A phenylalanine in the last helix of calmodulin-like protein 5, from lampreys (Petromyzontidae), sits amid a hydrophobic surface rich in leucines. That surface was the target for a nanobody, mutated round by round, with each variant built from and compared with the current lead. All structures and outcomes here were computed from models of the interface, and none was measured.

The target sequence: MAQKTKEETLLDLFKAIDTDNSGTLTAKEILAVLNNPNLKSPKKHTLKEVEALVASIDTSGDGKVDFKEFLQVFKSHM

The starting nanobody, numbered sequentially rather than by an antibody scheme: QVQLVESGGGLVQAGGTLKLSCAASGSISILLLEAWYRQAPGKQRELVASIIMYLKTSYADSVKGRFTISKDNAENTLYLRMNSLKPEDTAVYYCKAVGYRGGKLVPYWGQGTQVTVSS

The two are predicted to dock like this:
């Protein structure tokens, strides 16, 4: 019962970041989330920082993050 | 480099309220996950609540509707507000953060704070 809740939660998040509905996340889409002014964070991230993160988790080498890659990042740390 | 320090635990009667804090020091390049876990004696550590990429909150079924996770980004402090506490909530509570550092994702754990709920 609870196991599908985690994957559903991550899918909802993935879709919320994937604003162009392409089925993959770009560094720009991720950056927009991290730099959302509503977070009231004193920290601003750069596109280069997020591109490095994407490269570290992008096993397909296309410079984007699909849901399988996204899911694996969080499941291995949750 | 990054240290997480929990506080706010203690002894409380059933039905009571506690608010846990987790103050983070040091710098995480990109923060992907913030969470509270708990471990009761003789049990496995379990995920209680999480904030994923500043956007998505999630709760274990056993605490849903009673516990609230939140973050003060300016103070870099993670909170867990626990209402309607039950004896079965008795555990050591740990905060966790996962961030991107040095080319990889790195988990950080606090040392824990004890919560004891008497009947």
């Amino acid at each position: 019962m609870a196991q599908k809740t985690k994957e559903e939660t991550l899918l909802d998040l993935f879709k919320a970041i994937d604003t162009d509905n392409s089925g993959t996340l770009t560094a720009k889409e991720i950056l927009a989330v991290l730099n959302n002014p509503n977070l009231k964070s004193p920290k601003k991230h750069t596109l280069k920082e997020v591109e490095a993160l994407v490269a570290s988790i992008d096993t397909s080498g296309d410079g984007k993050v699909d849901f399988k890659e996204f899911l694996q990042v969080f499941k291995s740390h949750m | 480099q990054v240290q997480l320090v929990e506080s706010g635990g203690g002894l409380v009667q059933a039905g009571g309220t506690l608010k846990l804090s987790c103050a983070a020091s040091g710098s995480i390049s990109i923060l992907l996950l913030e969470a509270w876990y708990r471990q009761a004696p003789g049990k496995q550590r379990e995920l209680v609540a999480s904030i994923i990429m500043y956007l998505k909150t999630s709760y274990a079924d056993s605490v849903k509707g009673r516990f609230t996770i939140s973050k003060d980004n300016a103070e870099n402090t993670l909170y867990l507000r626990m209402n309607s506490l039950k004896p079965e909530d008795t555990a050591v509570y740990y905060c966790k953060a996962v961030g991107y550092r040095g080319g990889k994702l790195v988990p950080y754990w606090g040392q824990g704070t004890q919560v004891t709920v008497s009947s």

At the outset, the nanobody's CDR2 loop covered that phenylalanine, F74, along with target L13 and L34. CDR1 lay against target H45 and L53, while CDR3 reached target A52 and H77.

Round 1 combined I52L, V98L and G99L. In CDR2, I52 touched target L10, L13, F74 and M78; in CDR3, V98 met target H77 and G99 had no steady partner. Predicted binding improved, and this became the current lead. L52 let go of target L10, L98 stayed on H77, and L99 found no partner. The contacts don't explain the gain.

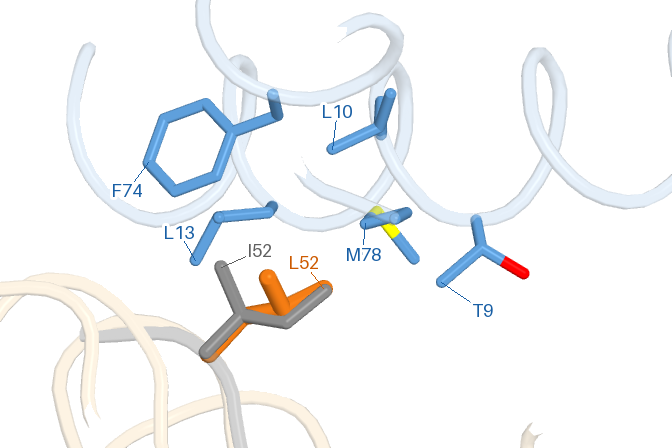
I52L near target T9, L10, L13, F74 and M78, with the old side chain gray, the new one orange and target residues blue. Here and below, any dashes link polar atoms that lie close in one sampled model; some don't hold up in repeat predictions, and the text doesn't count them.

Round 2 paired S29T with L98Y. S29, in CDR1, grazed target H45, and L98 rested on target H77. The result was predicted to be a much worse binder. It could not be placed reliably on the target, leaving no contacts to explain why.

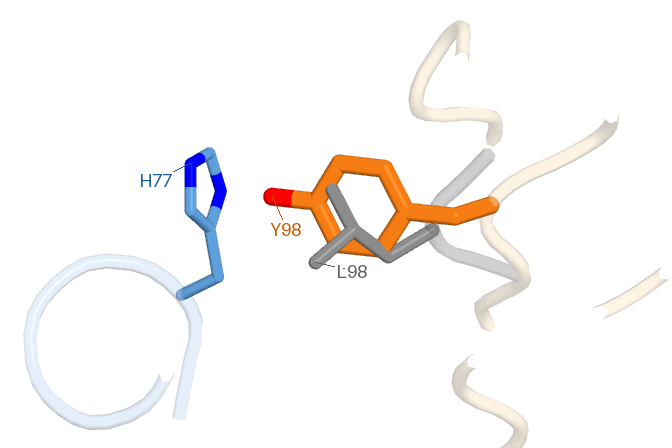
L98Y beside target H77, with the variant laid onto the earlier pose.

Round 3 tried L55Y and Y100M. L55 touched target L13 and V33, while Y100 lay across target A52, L53 and S56 and hydrogen-bonded to the A52 backbone. Modelled binding got much worse. Y55 traded target V33 for A16 and L39, and M100 lost both S56 and the hydrogen bond. A flexible chain may cover that helix less well than a flat ring.

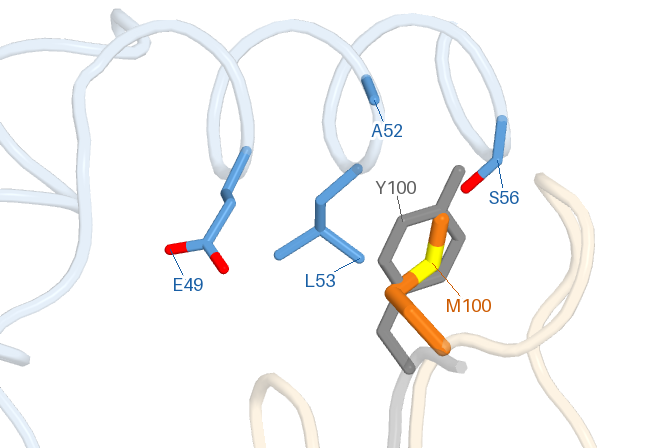
Y100M beside target E49, A52, L53 and S56.

Round 4 brought Y54G and L98F, where Y54 had covered target L34 and L39, and L98 target H77. For this pair, computed binding was much lower. F98 added target V73, but G54 only brushed L39. Stripping a large side chain away from two leucines probably cost more than the new contact returned.

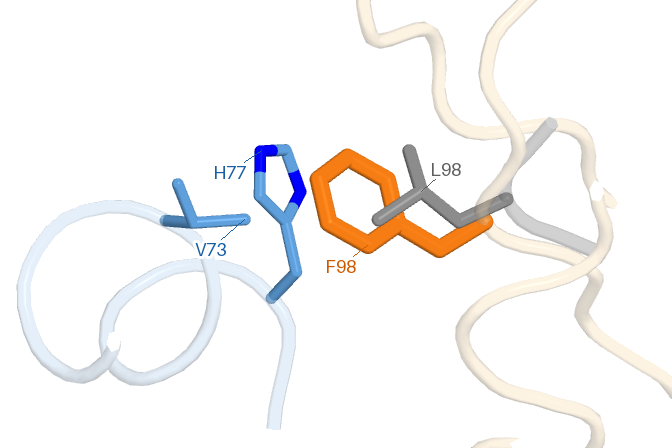
L98F beside target V73 and H77.

Round 5 made K96R and L98V. Both old residues engaged target H77, K96 through a hydrogen bond to its backbone. The predicted verdict was strongly unfavorable. The nanobody adopted a different pose, with R96 bonding to target L39 and S41, and V98 touching L39. Since valine had been compatible with the starting pose, suspicion falls more on the arginine, though it was not tested alone.

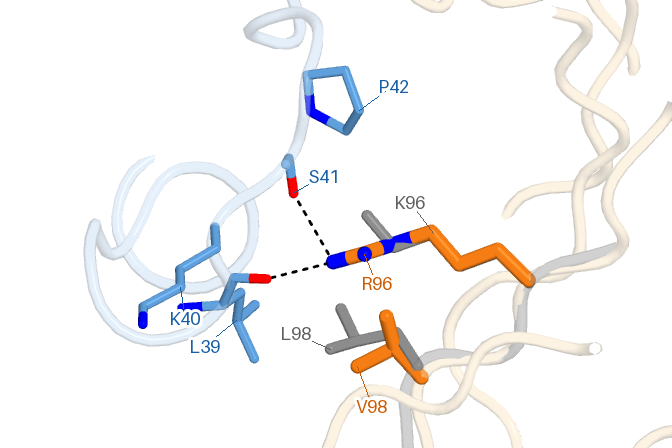
K96R and L98V near target L39, K40, S41 and P42, with the old binder laid onto the new pose.

Round 6 used Y54L and Y100V, replacing the rings on target L34 and L39 and on target A52, L53 and S56. These mutations were expected to make binding much weaker. L54 retained only target L39, and V100 only L53. Both replacements are hydrophobic, so the likely shortfall was reach and surface area.

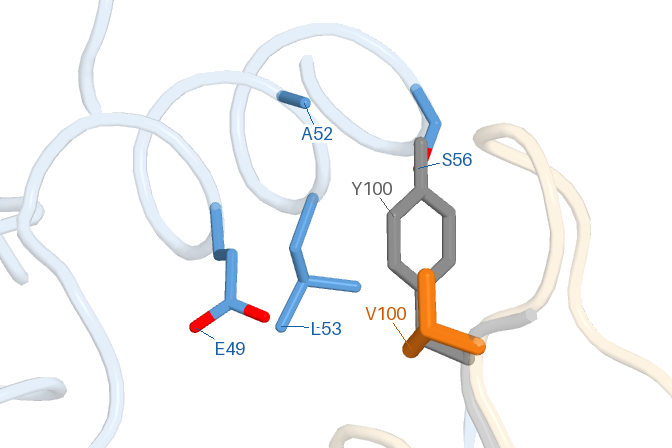
Y100V beside target E49, A52, L53 and S56.

Round 7 combined L31F with Y54F. L31 skimmed target L34, which Y54 contacted along with L39. Predicted binding was sharply reduced. Both new residues kept the old partners, but elsewhere binder I30, M53 and Y100 lost target V50, F70 and S56, respectively. The added bulk or the missing hydroxyl may have shifted how the loops sat.

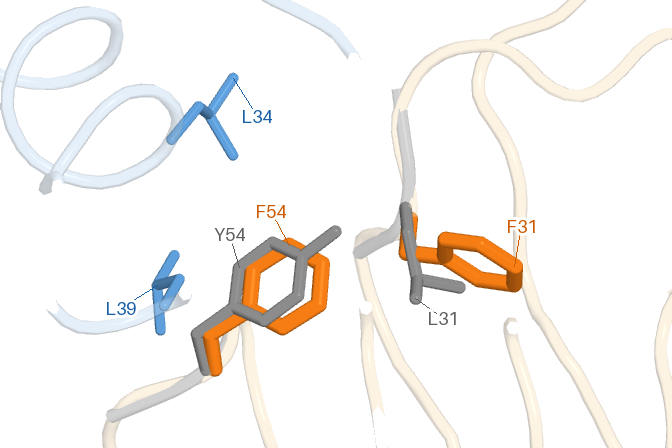
Y54F and L31F beside target L34 and L39.

Round 8 joined I28R, at a CDR1 residue that grazed target K43, to Y100V, at the ring spanning target A52, L53 and S56. The model pointed to a worse binder. R28 made fuller contact with K43, though that brought like charges together. V100 again held only target L53, which binder L32 lost, so thinner coverage of that helix is a plausible cause.

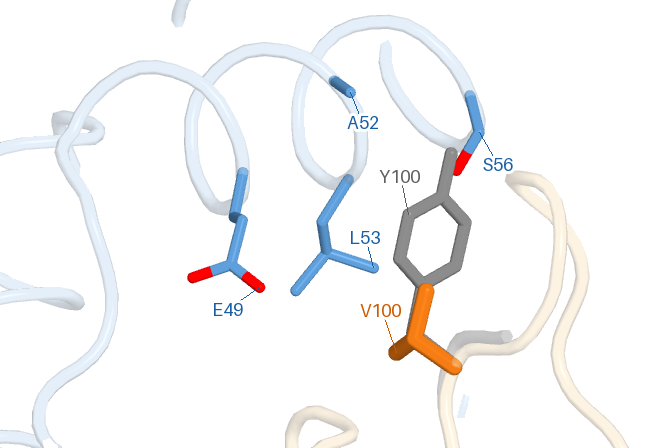
Y100V with target E49, A52, L53 and S56.

Round 9 introduced L55D and Y100Q, changing the leucine on target L13 and V33 and the tyrosine on the target's L53 helix. Here, computed binding got much worse, and no dependable pose emerged. Burying an aspartate against hydrocarbon is costly, and glutamine lacks a ring's broad face, so either could have contributed.

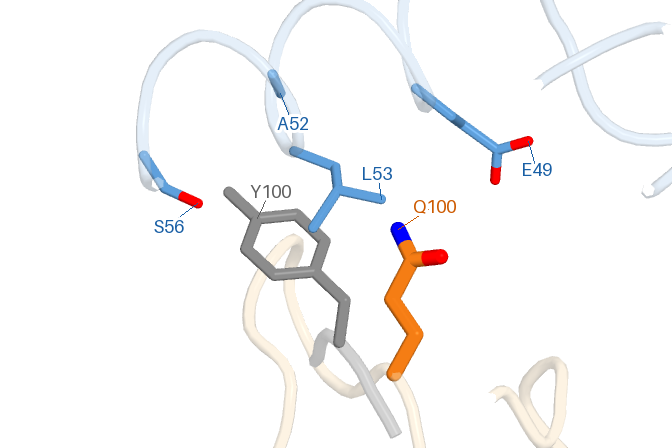
Y100Q near target E49, A52, L53 and S56, with the variant laid onto the earlier pose.

Round 10 tested I30T and P107D. Binder I30 nestled among target L34, H45, E49, V50 and L53, while P107 only just reached target H77. Predicted binding was lower. D107 gained a hydrogen bond to H77, but T30 kept only L34 and H45. The smaller, more polar threonine probably left that pocket underfilled.

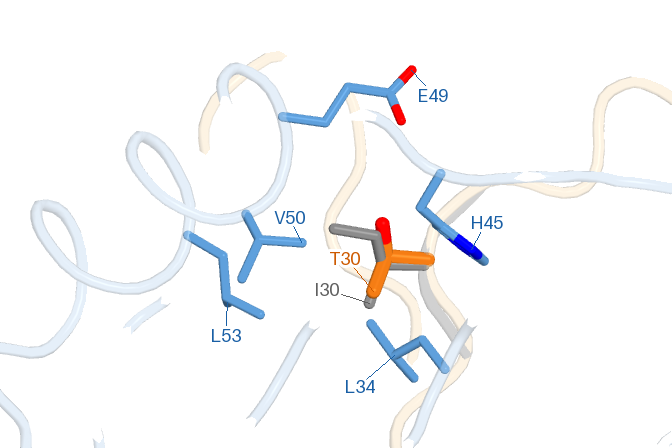
I30T among target L34, H45, E49, V50 and L53.

Round 11 applied I30L and Y100E to the isoleucine in that pocket and the tyrosine that shared target L53 with it. The modelled verdict was strongly unfavorable, and the complex had no trustworthy arrangement. Glutamate could have been repelled by target E49, or leucine's different branching could have fit poorly.

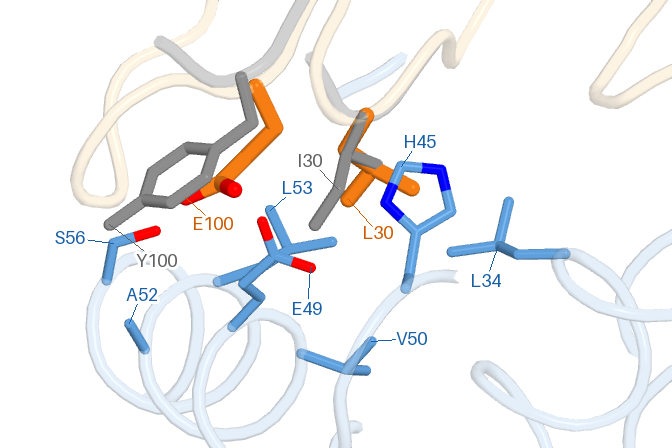
I30L and Y100E near target L34, H45, E49, V50, A52, L53 and S56, with the variant laid onto the earlier pose.

Round 12 made L52D, M53V and Y100I. L52 touched target L13, F74 and M78, M53 reached target L13, I17, F70 and F74, and Y100 covered the target's L53 helix. Together they were expected to weaken binding greatly. No pose was convincing. A charge facing the hydrophobic center, next to a shortened side chain, seems a likely reason.

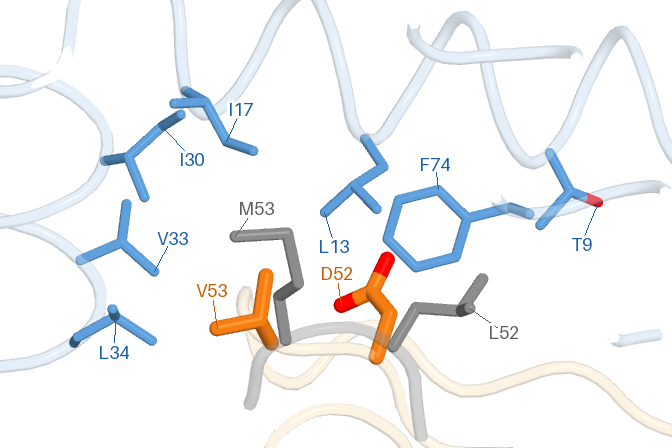
M53V and L52D near target L13, I17, V33, L34 and F74, with the variant laid onto the earlier pose.

Round 13, still building on the round 1 design, tried S29G and S58D. The serines made glancing contact with target H45 and T9, respectively. Predicted binding improved, and both mutations entered the current lead. G29 only skimmed target K43 and H45, while D58 settled against T9 and hydrogen-bonded to it. Aspartate may suit this polar, lysine-rich edge, although glycine's flexibility could also have helped CDR1.

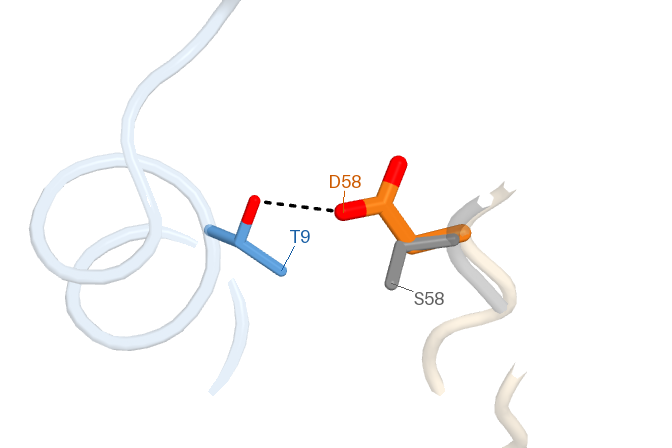
S58D beside target T9.

Round 14 paired L52F with Y100F. L52 by then touched only target F74 and M78, and Y100 still had its contacts and backbone bond around target A52. This was predicted to be a better binder and became the current lead. F52 added target K6, T9 and L10, plausibly filling more space. F100 lost the hydrogen bond but kept target A52, L53 and S56, suggesting that the ring mattered more than its hydroxyl.

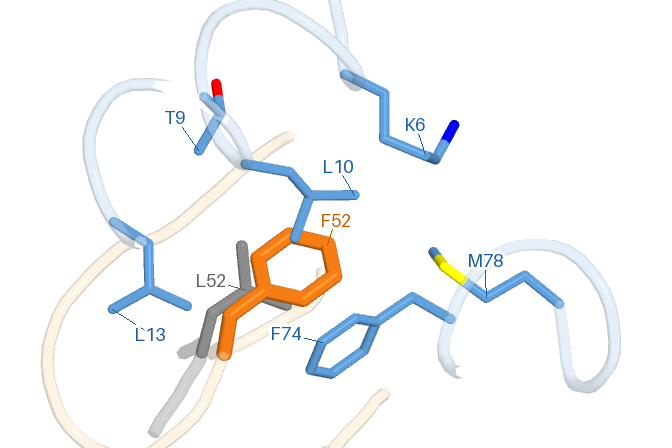
L52F among target K6, T9, L10, L13, F74 and M78.

Round 15 tried F52W and D58N. F52 bridged the target's first and last helices, and D58 now leaned on target K6. Modelled binding got worse. Neither new residue touched K6, although N58 hydrogen-bonded to target T9 and the K4 backbone. Tryptophan may have been too bulky, or the negative charge near K6 may have been worth more than those bonds.

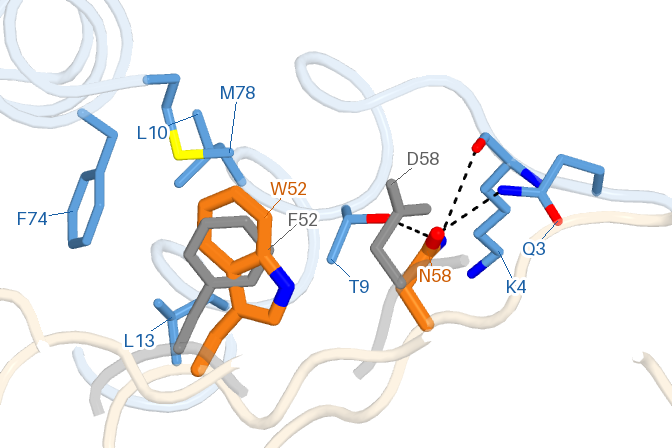
F52W and D58N near target Q3, K4, T9, L10, L13, F74 and M78.

Round 16 brought L55G and K56A. L55 lay on target L13 and V33, and K56 ran along target T9, D12 and L13. Computed binding was lower. G55 had no lasting contact, A56 scarcely reached T9, and binder M53 lost target L13 and I17. Binder F52 and Y54 picked up L13, apparently without making up for the missing side chains.

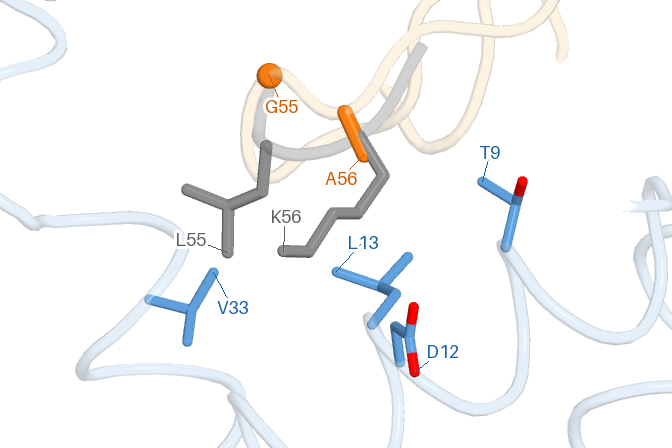
K56A and L55G beside target T9, D12, L13 and V33.

Round 17 combined F52P, K56I and K104R. F52 touched target K6, T9, L10, F74 and M78, K56 lay by target D12, and K104 had no regular partner. The predicted verdict was strongly unfavorable. P52 gained target L13 but lost K6, T9 and L10, I56 met D12 without a complementary charge, and R104 stayed unengaged. Proline may also have distorted CDR2, since binder M53 and Y54 both lost contacts.

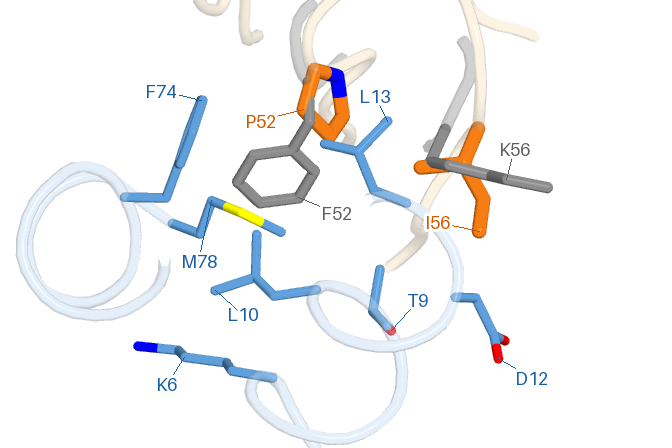
F52P and K56I near target K6, T9, L10, D12, L13, F74 and M78.

Round 18 introduced L32F, L33Y and D58Y. L32 touched target L53, L33 met target F74 and M78, and D58 sat against target K6. These were expected to make binding weaker. F32 added target V73 and F74, Y33 kept the same partners, and Y58 added T5, but binder F52 lost K6 and binder K56 lost T9. Crowding or the removed charge may have outweighed the new contacts.

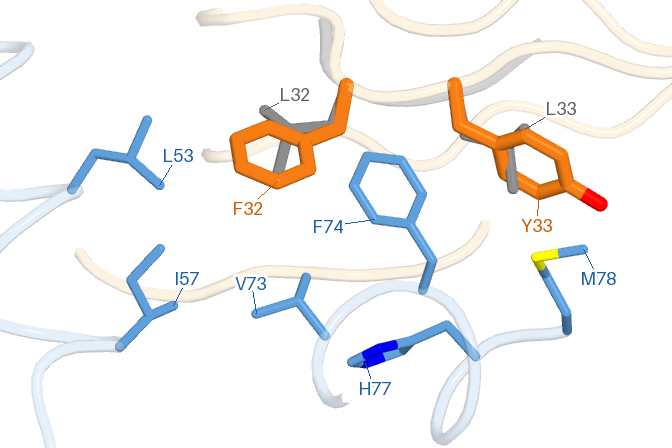
L32F and L33Y near target L53, I57, V73, F74, H77 and M78.

Round 19 tested Y54F and L98N, with Y54 starting on target L34 and L39, and L98 on target H77. Predicted binding fell steeply. The pose changed so that the two positions roughly swapped partners, with F54 on target V73, F74 and H77, and N98 on L39. The original residues may have helped set the nanobody's orientation on a surface with several similar hydrophobic patches.

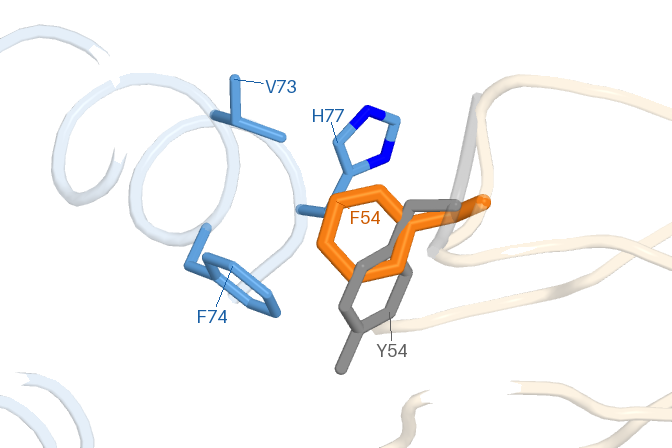
Y54F near target V73, F74 and H77, with the old binder laid onto the new pose.

The best design overall was the one from round 14. It carried S29G, I52F, S58D, V98L, G99L and Y100F relative to the start, had a confidently modelled interface, and was predicted to bind far better than the original nanobody.

Its sequence: QVQLVESGGGLVQAGGTLKLSCAASGSIGILLLEAWYRQAPGKQRELVASIFMYLKTDYADSVKGRFTISKDNAENTLYLRMNSLKPEDTAVYYCKALLFRGGKLVPYWGQGTQVTVSS

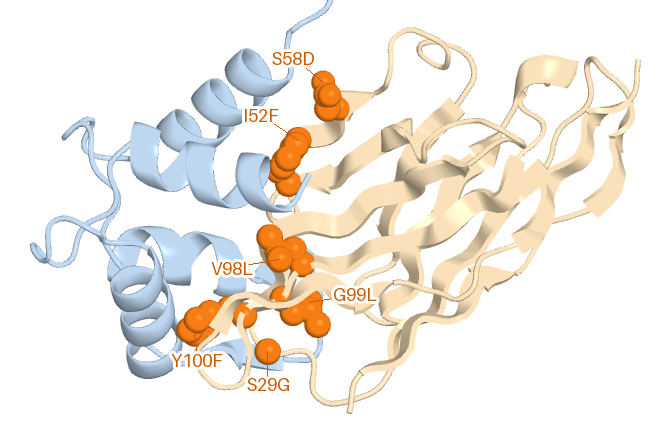
The final complex, with the target pale blue, the binder pale orange and side chains that differ from the start as orange spheres.

For this target, the predictions favor broad hydrophobic coverage by side chains of the right shape. Every mutation came with others, so the preferences at single positions are inferences. At the center, they point to phenylalanine at binder position 52, spanning target L10, F74 and M78, and methionine at 53, reaching target I17 and F70. Around these, they favor tyrosine at 54 over target L34 and L39, leucine at 55 on target L13 and V33, and isoleucine at 30 in the pocket by target V50. In CDR3, they favor an aromatic ring at 100, with no need for a hydroxyl, and K96 and L98 against target H77. Charge appears to fit at the rim, with binder K56 near target D12 and binder D58 near target K6.

The predictions argue against acidic residues at binder positions 52, 55 and 100, against shrinking the main hydrophobic side chains, and against proline at 52. They also discourage adding bulk or hydrogen bonds for their own sake, and replacing binder Y54 at all, since every variant that did so, even with phenylalanine, was predicted to bind far worse.